The target was a DUF465 domain-containing protein, or possibly a single domain of one. Its binding site was mostly helical, running from L22 to Q42 and from A60 toward the C-terminus, with D26 and K78 in loops. The sequences of the target and binder follow below.

Wait-free numbering is used throughout: positions run sequentially along each chain, not by an antibody scheme.

Target sequence: MSHTPHELAADFPEYAEKIQALKLSDAHFAKLSEAYHEVNRQVHRAETDVEPTGDAEIEALRRERVRLKDELFAILSK

Starting antibody Fv: VH: EVKLLESGGGLVQPGGSQKLSCAASGFTLLEHWMSWVRQAPGKGLEWIGEILSIIGLLNYTPSLKDKFIISRDNAKNTLYLQMSKVRSEDTALYYCAREERGKLDYWGQGTTLTVSS VL: DIVMTQAAFSNPVTLGTSASISCRSSKSLLGSDGLTDLYWYLQKPGQSPQLLIYQLSNRFSGVPDRFSSSGSGTDFTLRISRVEAEDVGVYYCAQLYNTPYTFGGGTKLEIK

The two are predicted to dock like this:
């Protein structure tokens, strides 16, 4: 099974149950979680050269990934 | 200074298509959710949908999902709303709005779409 | 969908007195992050909506302190002390808790 780096549960294994519960019960968390998954997918595609992507765009995607991860952690750690 | 300017409205025949634009200045669309909101004459505000500009992730009002397509061109710092099969109830003032830290803080002045009968 | 309910009109007010505008949501707007995603907008005649209050009680930049907002998870009130002529318009409450985002029908504030 291929490992998908930067999956939310893989990044926060101690919160795996809370992540699943919040995805079902908190629409804001669900929206952020979906955005995090999609940004991870696009970074992966850019890094494996599946689609032409400039260095500035890849860097912007990576910054957005960090921002989303931080926002999700702020919710999880409460 | 944050500014949003909608354009592309006007008179459209029923069943037709139209594409509205929203030019942003004073900030980059790239790291923002952007929304389209409409207001029929004499009516309140109706949220159409949003896009997270960097990745193209979309959310729509479910009843409007088949009528509207939200897109953007990050290089032009421009948001778009494409509509199809327009009807008289689509006559409205169409706004774009920026989301910043969980709020729709700046709105454009709107562009009017009028569907002839 | 979360329904936001407002009365269409407030009682006309005398300049310099206070006004209150009520809003109710069909579902609690209190998120797991402790924030209540309730918003107030003013649409002055002929203008686009402008943000007044975000996340229940925070005034947006440039909004006078005579505007305030409070409430529970489902019942909300915007208060305007010392009403001025420039306050005339339609006040919308909105929720940005869950998509689709929804607005109340608007409450028109009128001066006597």
């Amino acid at each position: 099974m291929s490992h998908t780096p930067h999956e939310l549960a893989a990044d926060f294994p101690e919160y795996a149950e809370k992540i699943q519960a919040l995805k079902l019960s908190d629409a804001h968390f669900a929206k952020l979680s979906e955005a995090y998954h999609e940004v991870n997918r696009q970074v992966h595609r850019a890094e494996t050269d599946v689609e032409p992507t400039g260095d500035a765009e890849i860097e912007a995607l990576r910054r957005e990934r960090v921002r989303l991860k931080d926002e999700l952690f702020a919710i999880l750690s409460k | 200074e944050v500014k949003l300017l909608e354009s592309g409205g006007g008179l459209v025949q029923p069943g037709g298509s139209q594409k509205l634009s929203c030019a942003a200045s004073g900030f980059t669309l790239l790291e923002h959710w952007m929304s389209w909101v409409r207001q029929a004459p004499g009516k309140g505000l109706e949220w159409i949908g949003e896009i997270l500009s960097i990745i193209g992730l979309l959310n729509y009002t479910p009843s409007l999902k088949d009528k509207f397509i939200i897109s953007r061109d990050n290089a032009k710092n421009t948001l778009y709303l494409q509509m199809s099969k327009v009807r008289s109830e689509d006559t409205a003032l169409y706004y774009c709005a920026r989301e910043e830290r969980g709020k729709l803080d700046y709105w454009g002045q709107g562009t009017t779409l009028t569907v002839s009968s | 969908d979360i329904v936001m309910t407002q009365a269409a009109f407030s009682n006309p007010v005398t300049l310099g007195t206070s006004a209150s505008i009520s809003c109710r949501s069909s579902k609690s707007l209190l998120g797991s992050d402790g924030l209540t995603d309730l918003y107030w907008y003013l649409q002055k005649p002929g203008q686009s909506p402008q943000l007044l209050i975000y996340q229940l009680s925070n005034r947006f930049s440039g909004v006078p302190d005579r505007f305030s907002s409070s409430g529970s998870g489902t019942d909300f009130t915007l208060r305007i002390s010392r009403v001025e002529a420039e306050d005339v318009g339609v006040y919308y409450c909105a929720q940005l808790y869950n998509t689709p985002y929804t607005f109340g029908g608007g409450t028109k504030l009128e001066i006597k």

The prefixes H: and L: mark the binder's heavy and light chains, and unprefixed residues belong to the target. Every structure and every verdict on binding here came from computation, not measurement.

In the starting model, H:E50 and H:E99 formed salt bridges with K31, which also met H:W33 and L:Y101. CDR-H2 lay against the helices, while CDR-L1 hydrogen-bonded to D26 and K78.

## Variant 1: L:D37Y

In CDR-L1, L:D37 had no stable contact with the target. With tyrosine there, the modelled interface improved greatly, and this variant became the current lead. L:Y37 packed against H28 and hydrogen-bonded to it, probably because its long aromatic side chain spanned a gap that aspartate could not. Heavy-chain contacts shifted too: H:W33 gained E64 and L68, while H:I55 lost its packing against E38 and Q42.

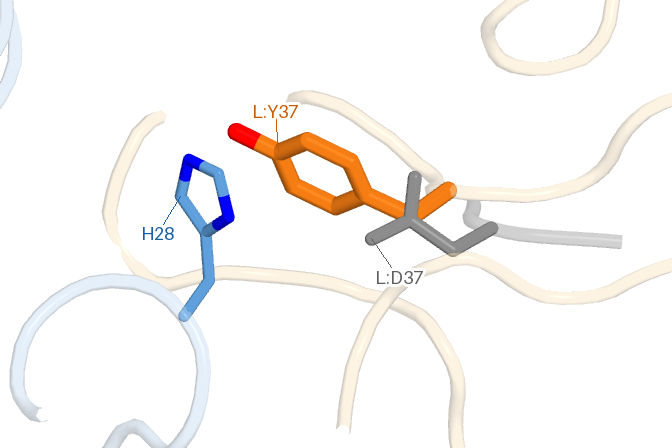
L:D37Y beside H28, with the old side chain in gray, the new one in orange and target residues in blue. The close-ups each come from a single predicted structure, whose polar contacts are dashed; some don't hold up in repeat predictions, and the text doesn't count them.

## Variant 2: H:L52V/H:S53I/L:G31W

H:L52 packed against K31, H:S53 hydrogen-bonded to E64, and L:G31 grazed D26. Replacing them was predicted to weaken binding sharply. L:W31 lay against D26 and H28, but H:V52 only brushed E64, H:I53 made no lasting contact, and L:S32 lost its backbone hydrogen bond to D26. The new ring may have disturbed CDR-L1, although the heavy-chain substitutions could equally have been responsible.

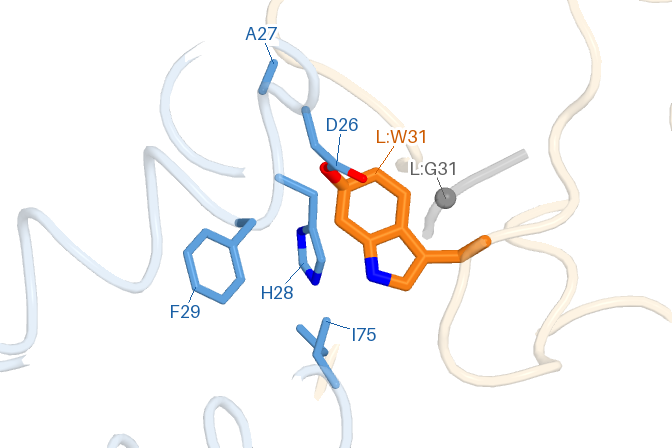
L:G31W near D26, A27 and H28.

## Variant 3: H:N59T/L:Y97H/L:Y101Q

H:N59 skimmed K31. In CDR-L3, L:Y97 packed along D26, A27 and H28, hydrogen-bonding to D26 and the A27 backbone, while L:Y101 hydrogen-bonded to K31. The modelled interface deteriorated badly. L:H97 kept only glancing contacts, and neither H:T59 nor L:Q101 engaged the target. Thinner coverage of K31 was a plausible cause, though no substitution was isolated.

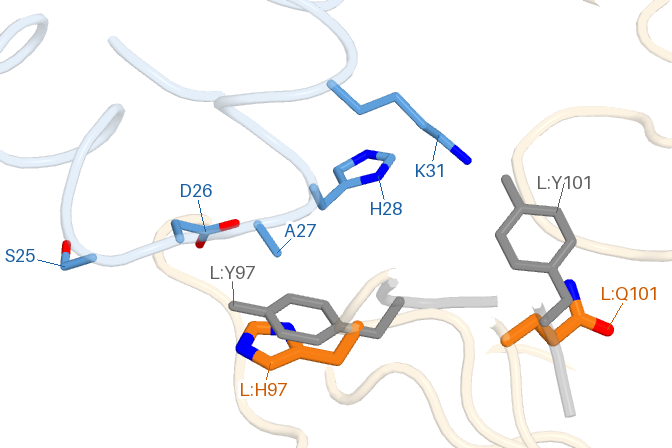
L:Y97H/L:Y101Q with D26, A27, H28 and K31.

## Variant 4: H:E50Q/H:L52M/H:S53K

These CDR-H2 positions supplied a salt bridge to K31 (H:E50), packing against it (H:L52) and a hydrogen bond to E64 (H:S53). Predicted binding fell steeply, and the complex could not be modelled reliably. Removing an acid and adding a lysine near the positive K31 may have been unfavorable, but there were no dependable contacts to confirm this.

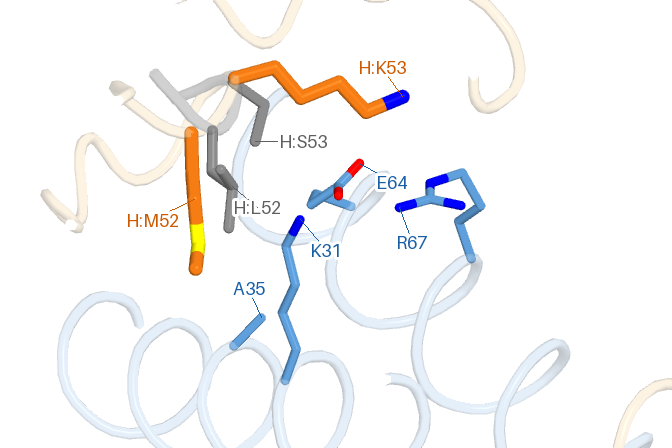
H:S53K/H:L52M among K31, A35, E64 and R67.

## Variant 5: H:I54Y

H:I54, in CDR-H2, rested on A60 and L61. Tyrosine was predicted to weaken binding severely, leaving the antibody's placement uncertain. As the only substitution, it suggested that a large, rigid ring did not fit against this part of the helix.

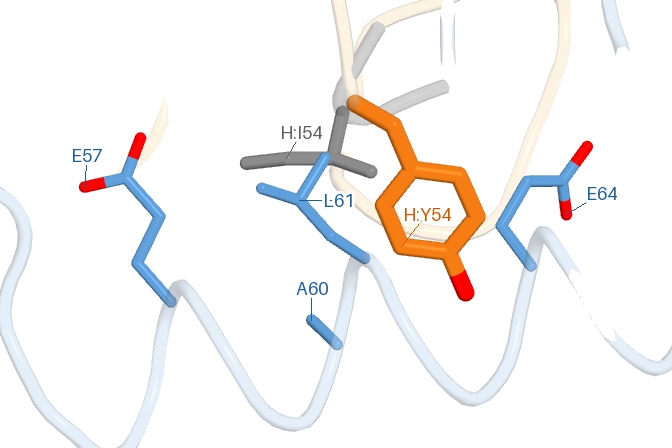
H:I54Y beside A60, L61 and E64.

## Variant 6: L:N98D

L:N98, in CDR-L3, packed against A27. Aspartate left the modelled interface about as good as before, and the current lead stayed. L:D98 kept the contact, probably because the two side chains have nearly the same shape and alanine offers no charge to attract or repel.

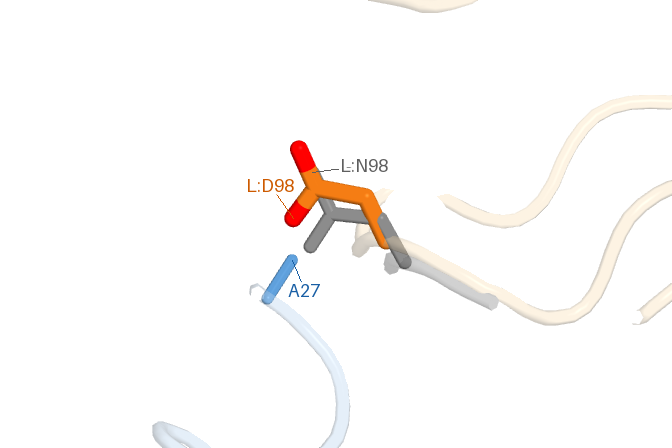
L:N98D next to A27.

## Variant 7: H:I54V

This substitution removed one carbon from the isoleucine that sat on A60 and L61. Predicted binding was essentially unchanged, and valine was not adopted. H:V54 still covered both residues and also met E64, so a smaller branched side chain apparently sufficed.

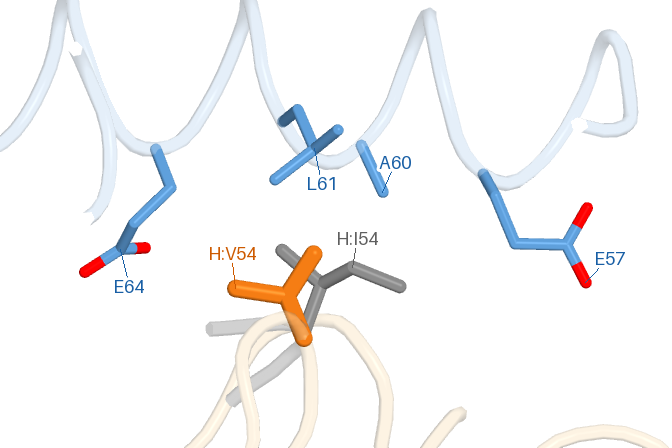
H:I54V against A60, L61 and E64.

## Variant 8: L:Y97S

Serine replaced the tyrosine that packed along D26, A27 and H28 and hydrogen-bonded to the first two. The modelled interface held roughly level, without displacing the current lead. L:S97 only grazed A27 and H28, so the contacts did not explain this tolerance. The result made the missing tyrosine at this position a less likely explanation for variant 3.

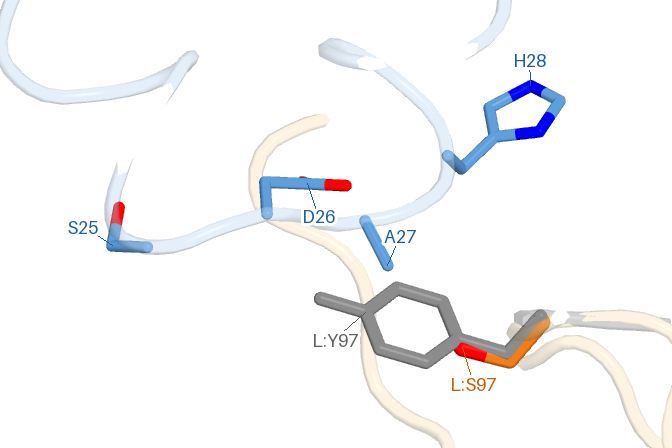
L:Y97S with S25, D26, A27 and H28.

## Variant 9: H:I55P

In CDR-H2, H:I55 packed against A35 and V39 and made a backbone hydrogen bond to Q42. With proline, the modelled interface deteriorated. H:P55 packed against Q42 but lost the earlier contacts, including the hydrogen bond. Proline lacks a backbone NH and restricts loop shape, either of which could account for the decline.

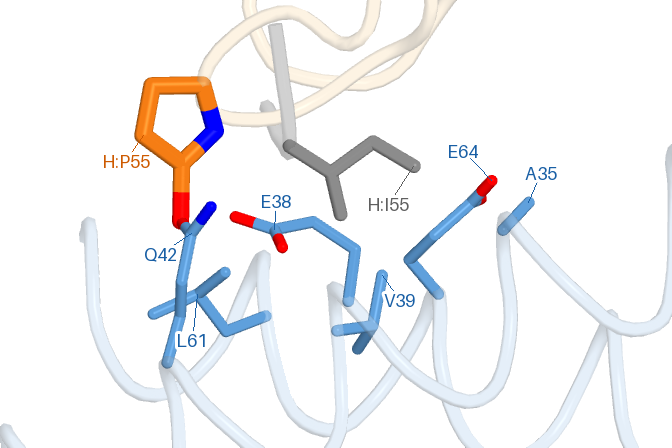
H:I55P near A35, V39 and Q42.

## Variant 10: H:E31A/L:G31R/L:Y97G

H:E31, in CDR-H1, formed a salt bridge with R63. L:G31 lay lightly against D26, and L:Y97 covered D26 through H28. The combination was predicted to weaken binding greatly, and no trustworthy arrangement of the complex emerged. As in variant 2, a large residue had replaced L:G31, hinting that the loop needed glycine, though other substitutions confounded both cases.

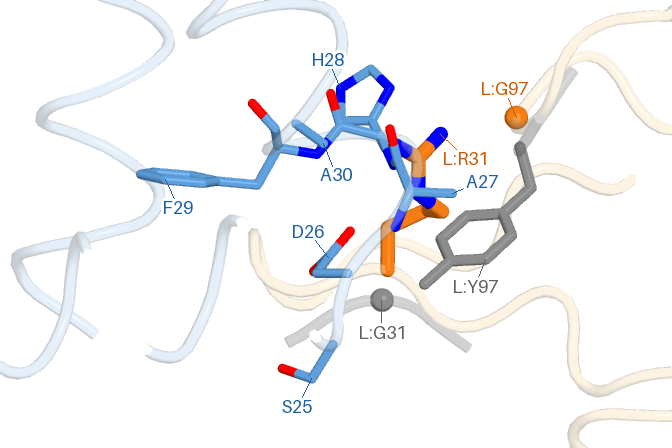
L:Y97G/L:G31R near D26, A27 and H28, with the variant superimposed on the earlier design's pose.

## Variant 11: H:I54L/H:I55V/H:N59T

H:I54 contacted A60 and L61, H:I55 met A35, V39 and Q42, and H:N59 brushed K31. These conservative substitutions lowered predicted binding. H:L54 kept its partners and added E64, H:V55 packed against E38, V39 and Q42 with the backbone hydrogen bond intact, and H:T59 lost contact. The salt bridge from H:E31 to R63 disappeared while one from H:E99 to K31 returned, leaving no clear cause.

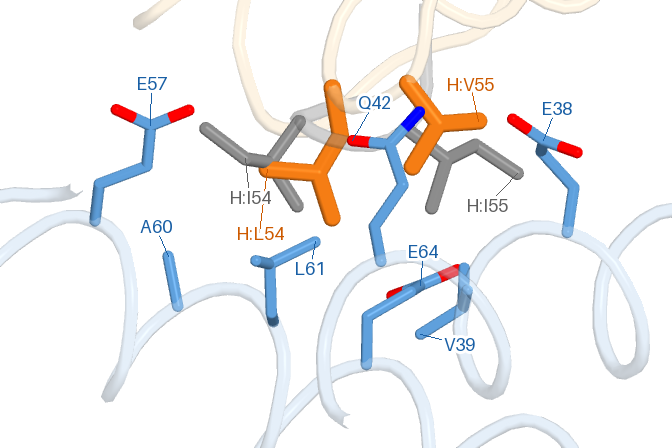
H:I55V/H:I54L with V39, Q42, A60 and L61.

## Variant 12: H:S53L/H:I54L/L:Y37S

H:S53 hydrogen-bonded to E64, H:I54 lay on A60 and L61, and L:Y37 engaged H28. The modelled interface deteriorated. H:L54 packed against A60, L61 and E64, but H:L53 and L:S37 had no stable partners. Given variant 1, losing the tyrosine probably contributed, although its share could not be separated.

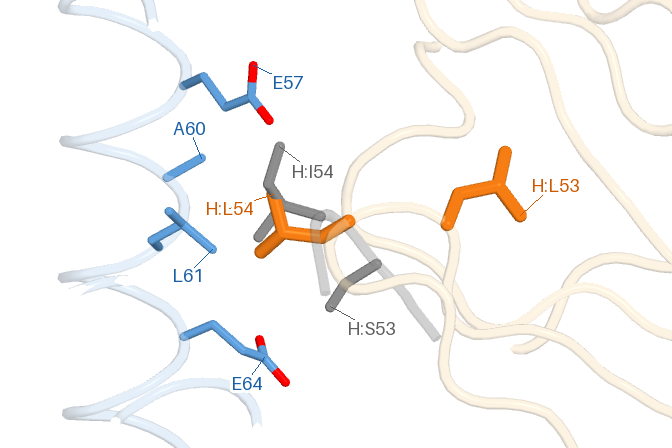
H:I54L/H:S53L near A60, L61 and E64.

## Variant 13: H:S53N/H:I54V/L:Y101L

The original residues hydrogen-bonded to E64 (H:S53), packed against A60 and L61 (H:I54), and hydrogen-bonded to K31 (L:Y101). A large drop in predicted binding followed, with no dependable model of the complex. Because H:I54V alone had been neutral, suspicion fell on the other substitutions. Leucine, in particular, could not supply the hydroxyl that had met K31.

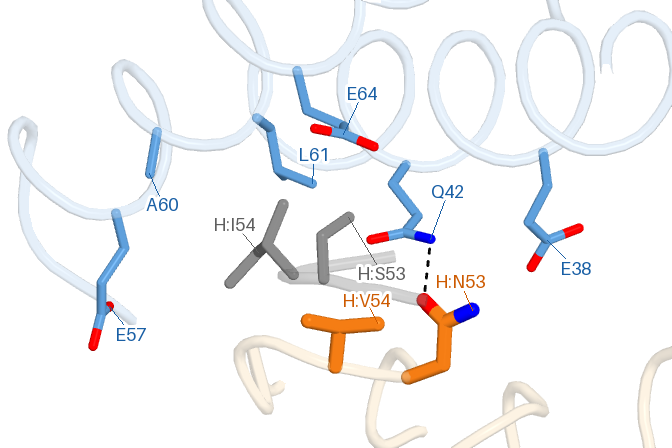
H:I54V/H:S53N with Q42, A60, L61 and E64.

## Variant 14: L:Y37E

Glutamate replaced the tyrosine that packed against and hydrogen-bonded to H28. This was predicted to weaken binding. L:E37 made no persistent contact, like aspartate and serine before it. Hydrogen-bonding capacity alone therefore seemed insufficient without the reach and flat surface of the ring.

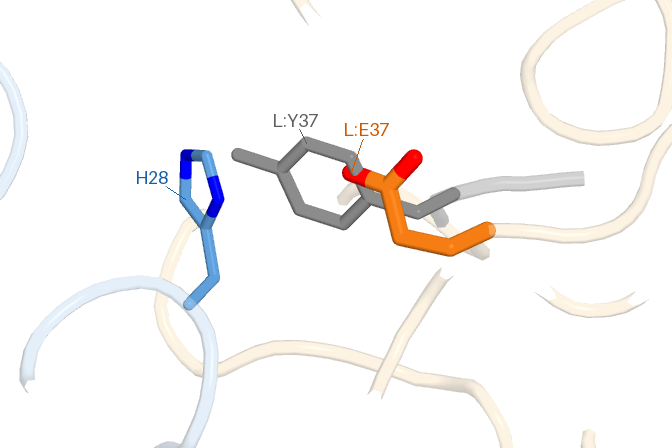
L:Y37E beside H28.

## Variant 15: H:L30I/H:I54V/H:I55T

H:L30, in CDR-H1, had no stable target contact. H:I54 sat on A60 and L61, and H:I55 met A35, V39 and Q42. The modelled interface improved, and this variant became the current lead, carrying L:Y37 forward.

H:I30 packed against A60, and H:V54 against A60, L61 and E64. H:T55 met E38, V39 and Q42 and retained the backbone hydrogen bond. Its small, partly polar side chain may have suited that mixed surface. Valine had been neutral alone, so the gain probably involved H:I30, H:T55 or the combination.

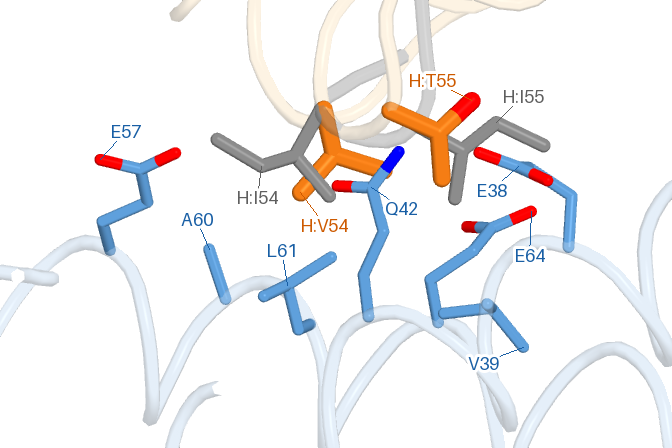
H:I55T/H:I54V with E38, V39, Q42, A60, L61 and E64.

## Variant 16: H:E100D

H:E100, in CDR-H3, did not steadily touch the target. Shortening it to aspartate made no appreciable difference to predicted binding, so the current lead stood. H:D100 also stayed clear, and preserving the charge away from the interface presumably changed little.

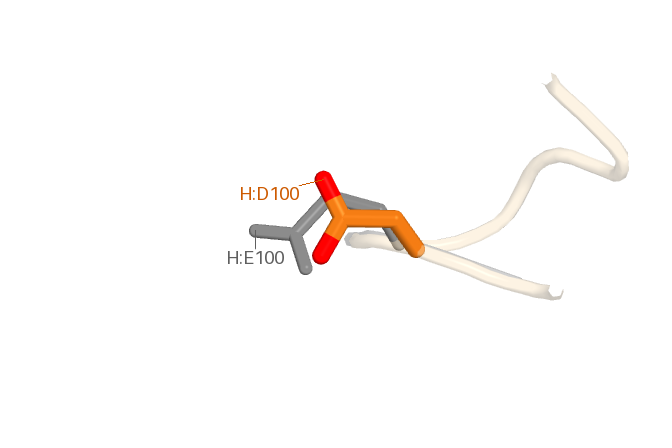
H:E100D, with no target residue close enough to be drawn.

## Variant 17: H:T28P/H:E31N/H:L58T

H:E31 formed the salt bridge with R63, whereas H:T28 and H:L58 lacked stable contacts. The modelled interface was comparable to that of the current lead, which was kept. H:N31 only grazed R63, and the other new residues stayed off the target. The salt bridge thus appeared dispensable, unless the accompanying substitutions compensated.

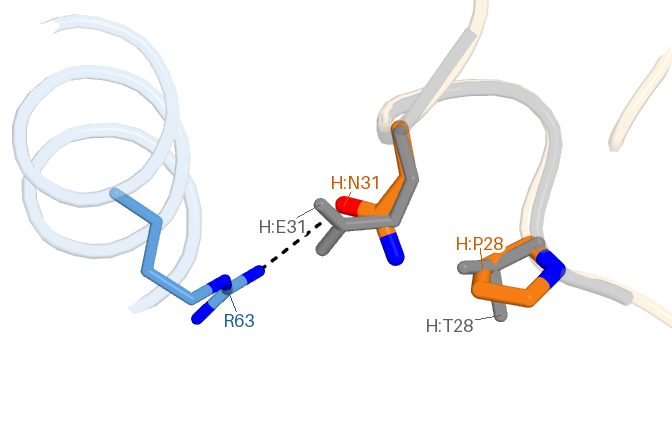
H:E31N/H:T28P, with R63 of the target.

## Variant 18: H:V54T/L:S32L/L:Y37L

H:V54 packed against A60, L61 and E64. In CDR-L1, L:S32 hydrogen-bonded to D26 through its backbone and side chain, and L:Y37 engaged H28. The modelled interface deteriorated sharply. H:T54 kept the same partners, but L:L32 packed against L22 instead of bonding to D26, and L:L37 lost H28. L:Y97 also loosened from D26 and A27, suggesting that the damage lay mainly on the light-chain side.

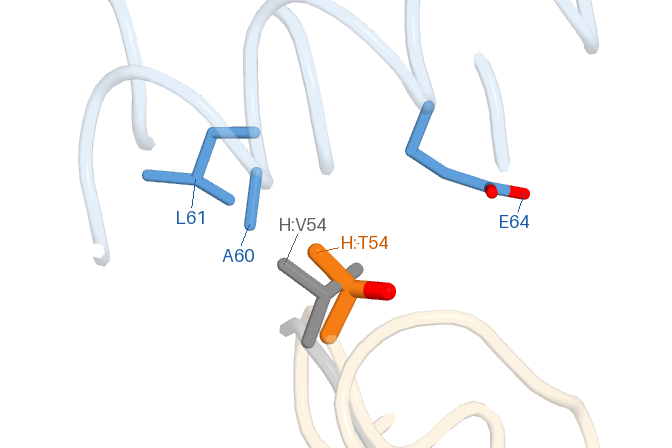
H:V54T against A60, L61 and E64.

## The final design

Variant 15 was the best overall, combining L:D37Y with H:L30I/H:I54V/H:I55T. Its interface was modelled with confidence, and its predicted binding was far stronger than that of the starting design.

Final antibody Fv: VH: EVKLLESGGGLVQPGGSQKLSCAASGFTLIEHWMSWVRQAPGKGLEWIGEILSVTGLLNYTPSLKDKFIISRDNAKNTLYLQMSKVRSEDTALYYCAREERGKLDYWGQGTTLTVSS VL: DIVMTQAAFSNPVTLGTSASISCRSSKSLLGSDGLTYLYWYLQKPGQSPQLLIYQLSNRFSGVPDRFSSSGSGTDFTLRISRVEAEDVGVYYCAQLYNTPYTFGGGTKLEIK

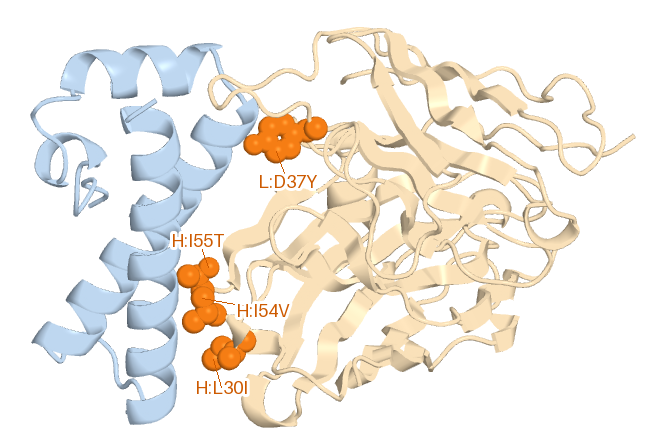
The final complex, with the target in pale blue, the binder in pale orange and side chains that differ from the start as orange spheres.

## What the predictions favored

The clearest preference was for tyrosine at L:37, packing against and hydrogen-bonding to H28. Aspartate, glutamate, serine and leucine all failed to engage that histidine.

Against the helices, the predictions favored compact side chains: isoleucine at H:30 on A60, valine or isoleucine at H:54 on A60 and L61, and threonine at H:55 with its backbone bonded to Q42. H:L52 and H:L57 completed this packing. Tyrosine at H:54 and proline at H:55 were the clearest substitutions to avoid.

K31 was held by the acid of H:E50, the ring of H:W33 and the hydroxyl of L:Y101, while L:S32 gave D26 a small polar partner. Every variant replacing H:E50, L:Y101, L:S32, H:S53 or L:G31 had weaker predicted binding, so these are prudent to keep, although none was tested alone. The predictions were more tolerant at L:97, L:98 and H:100, and apparently at H:31, where losing a salt bridge cost little.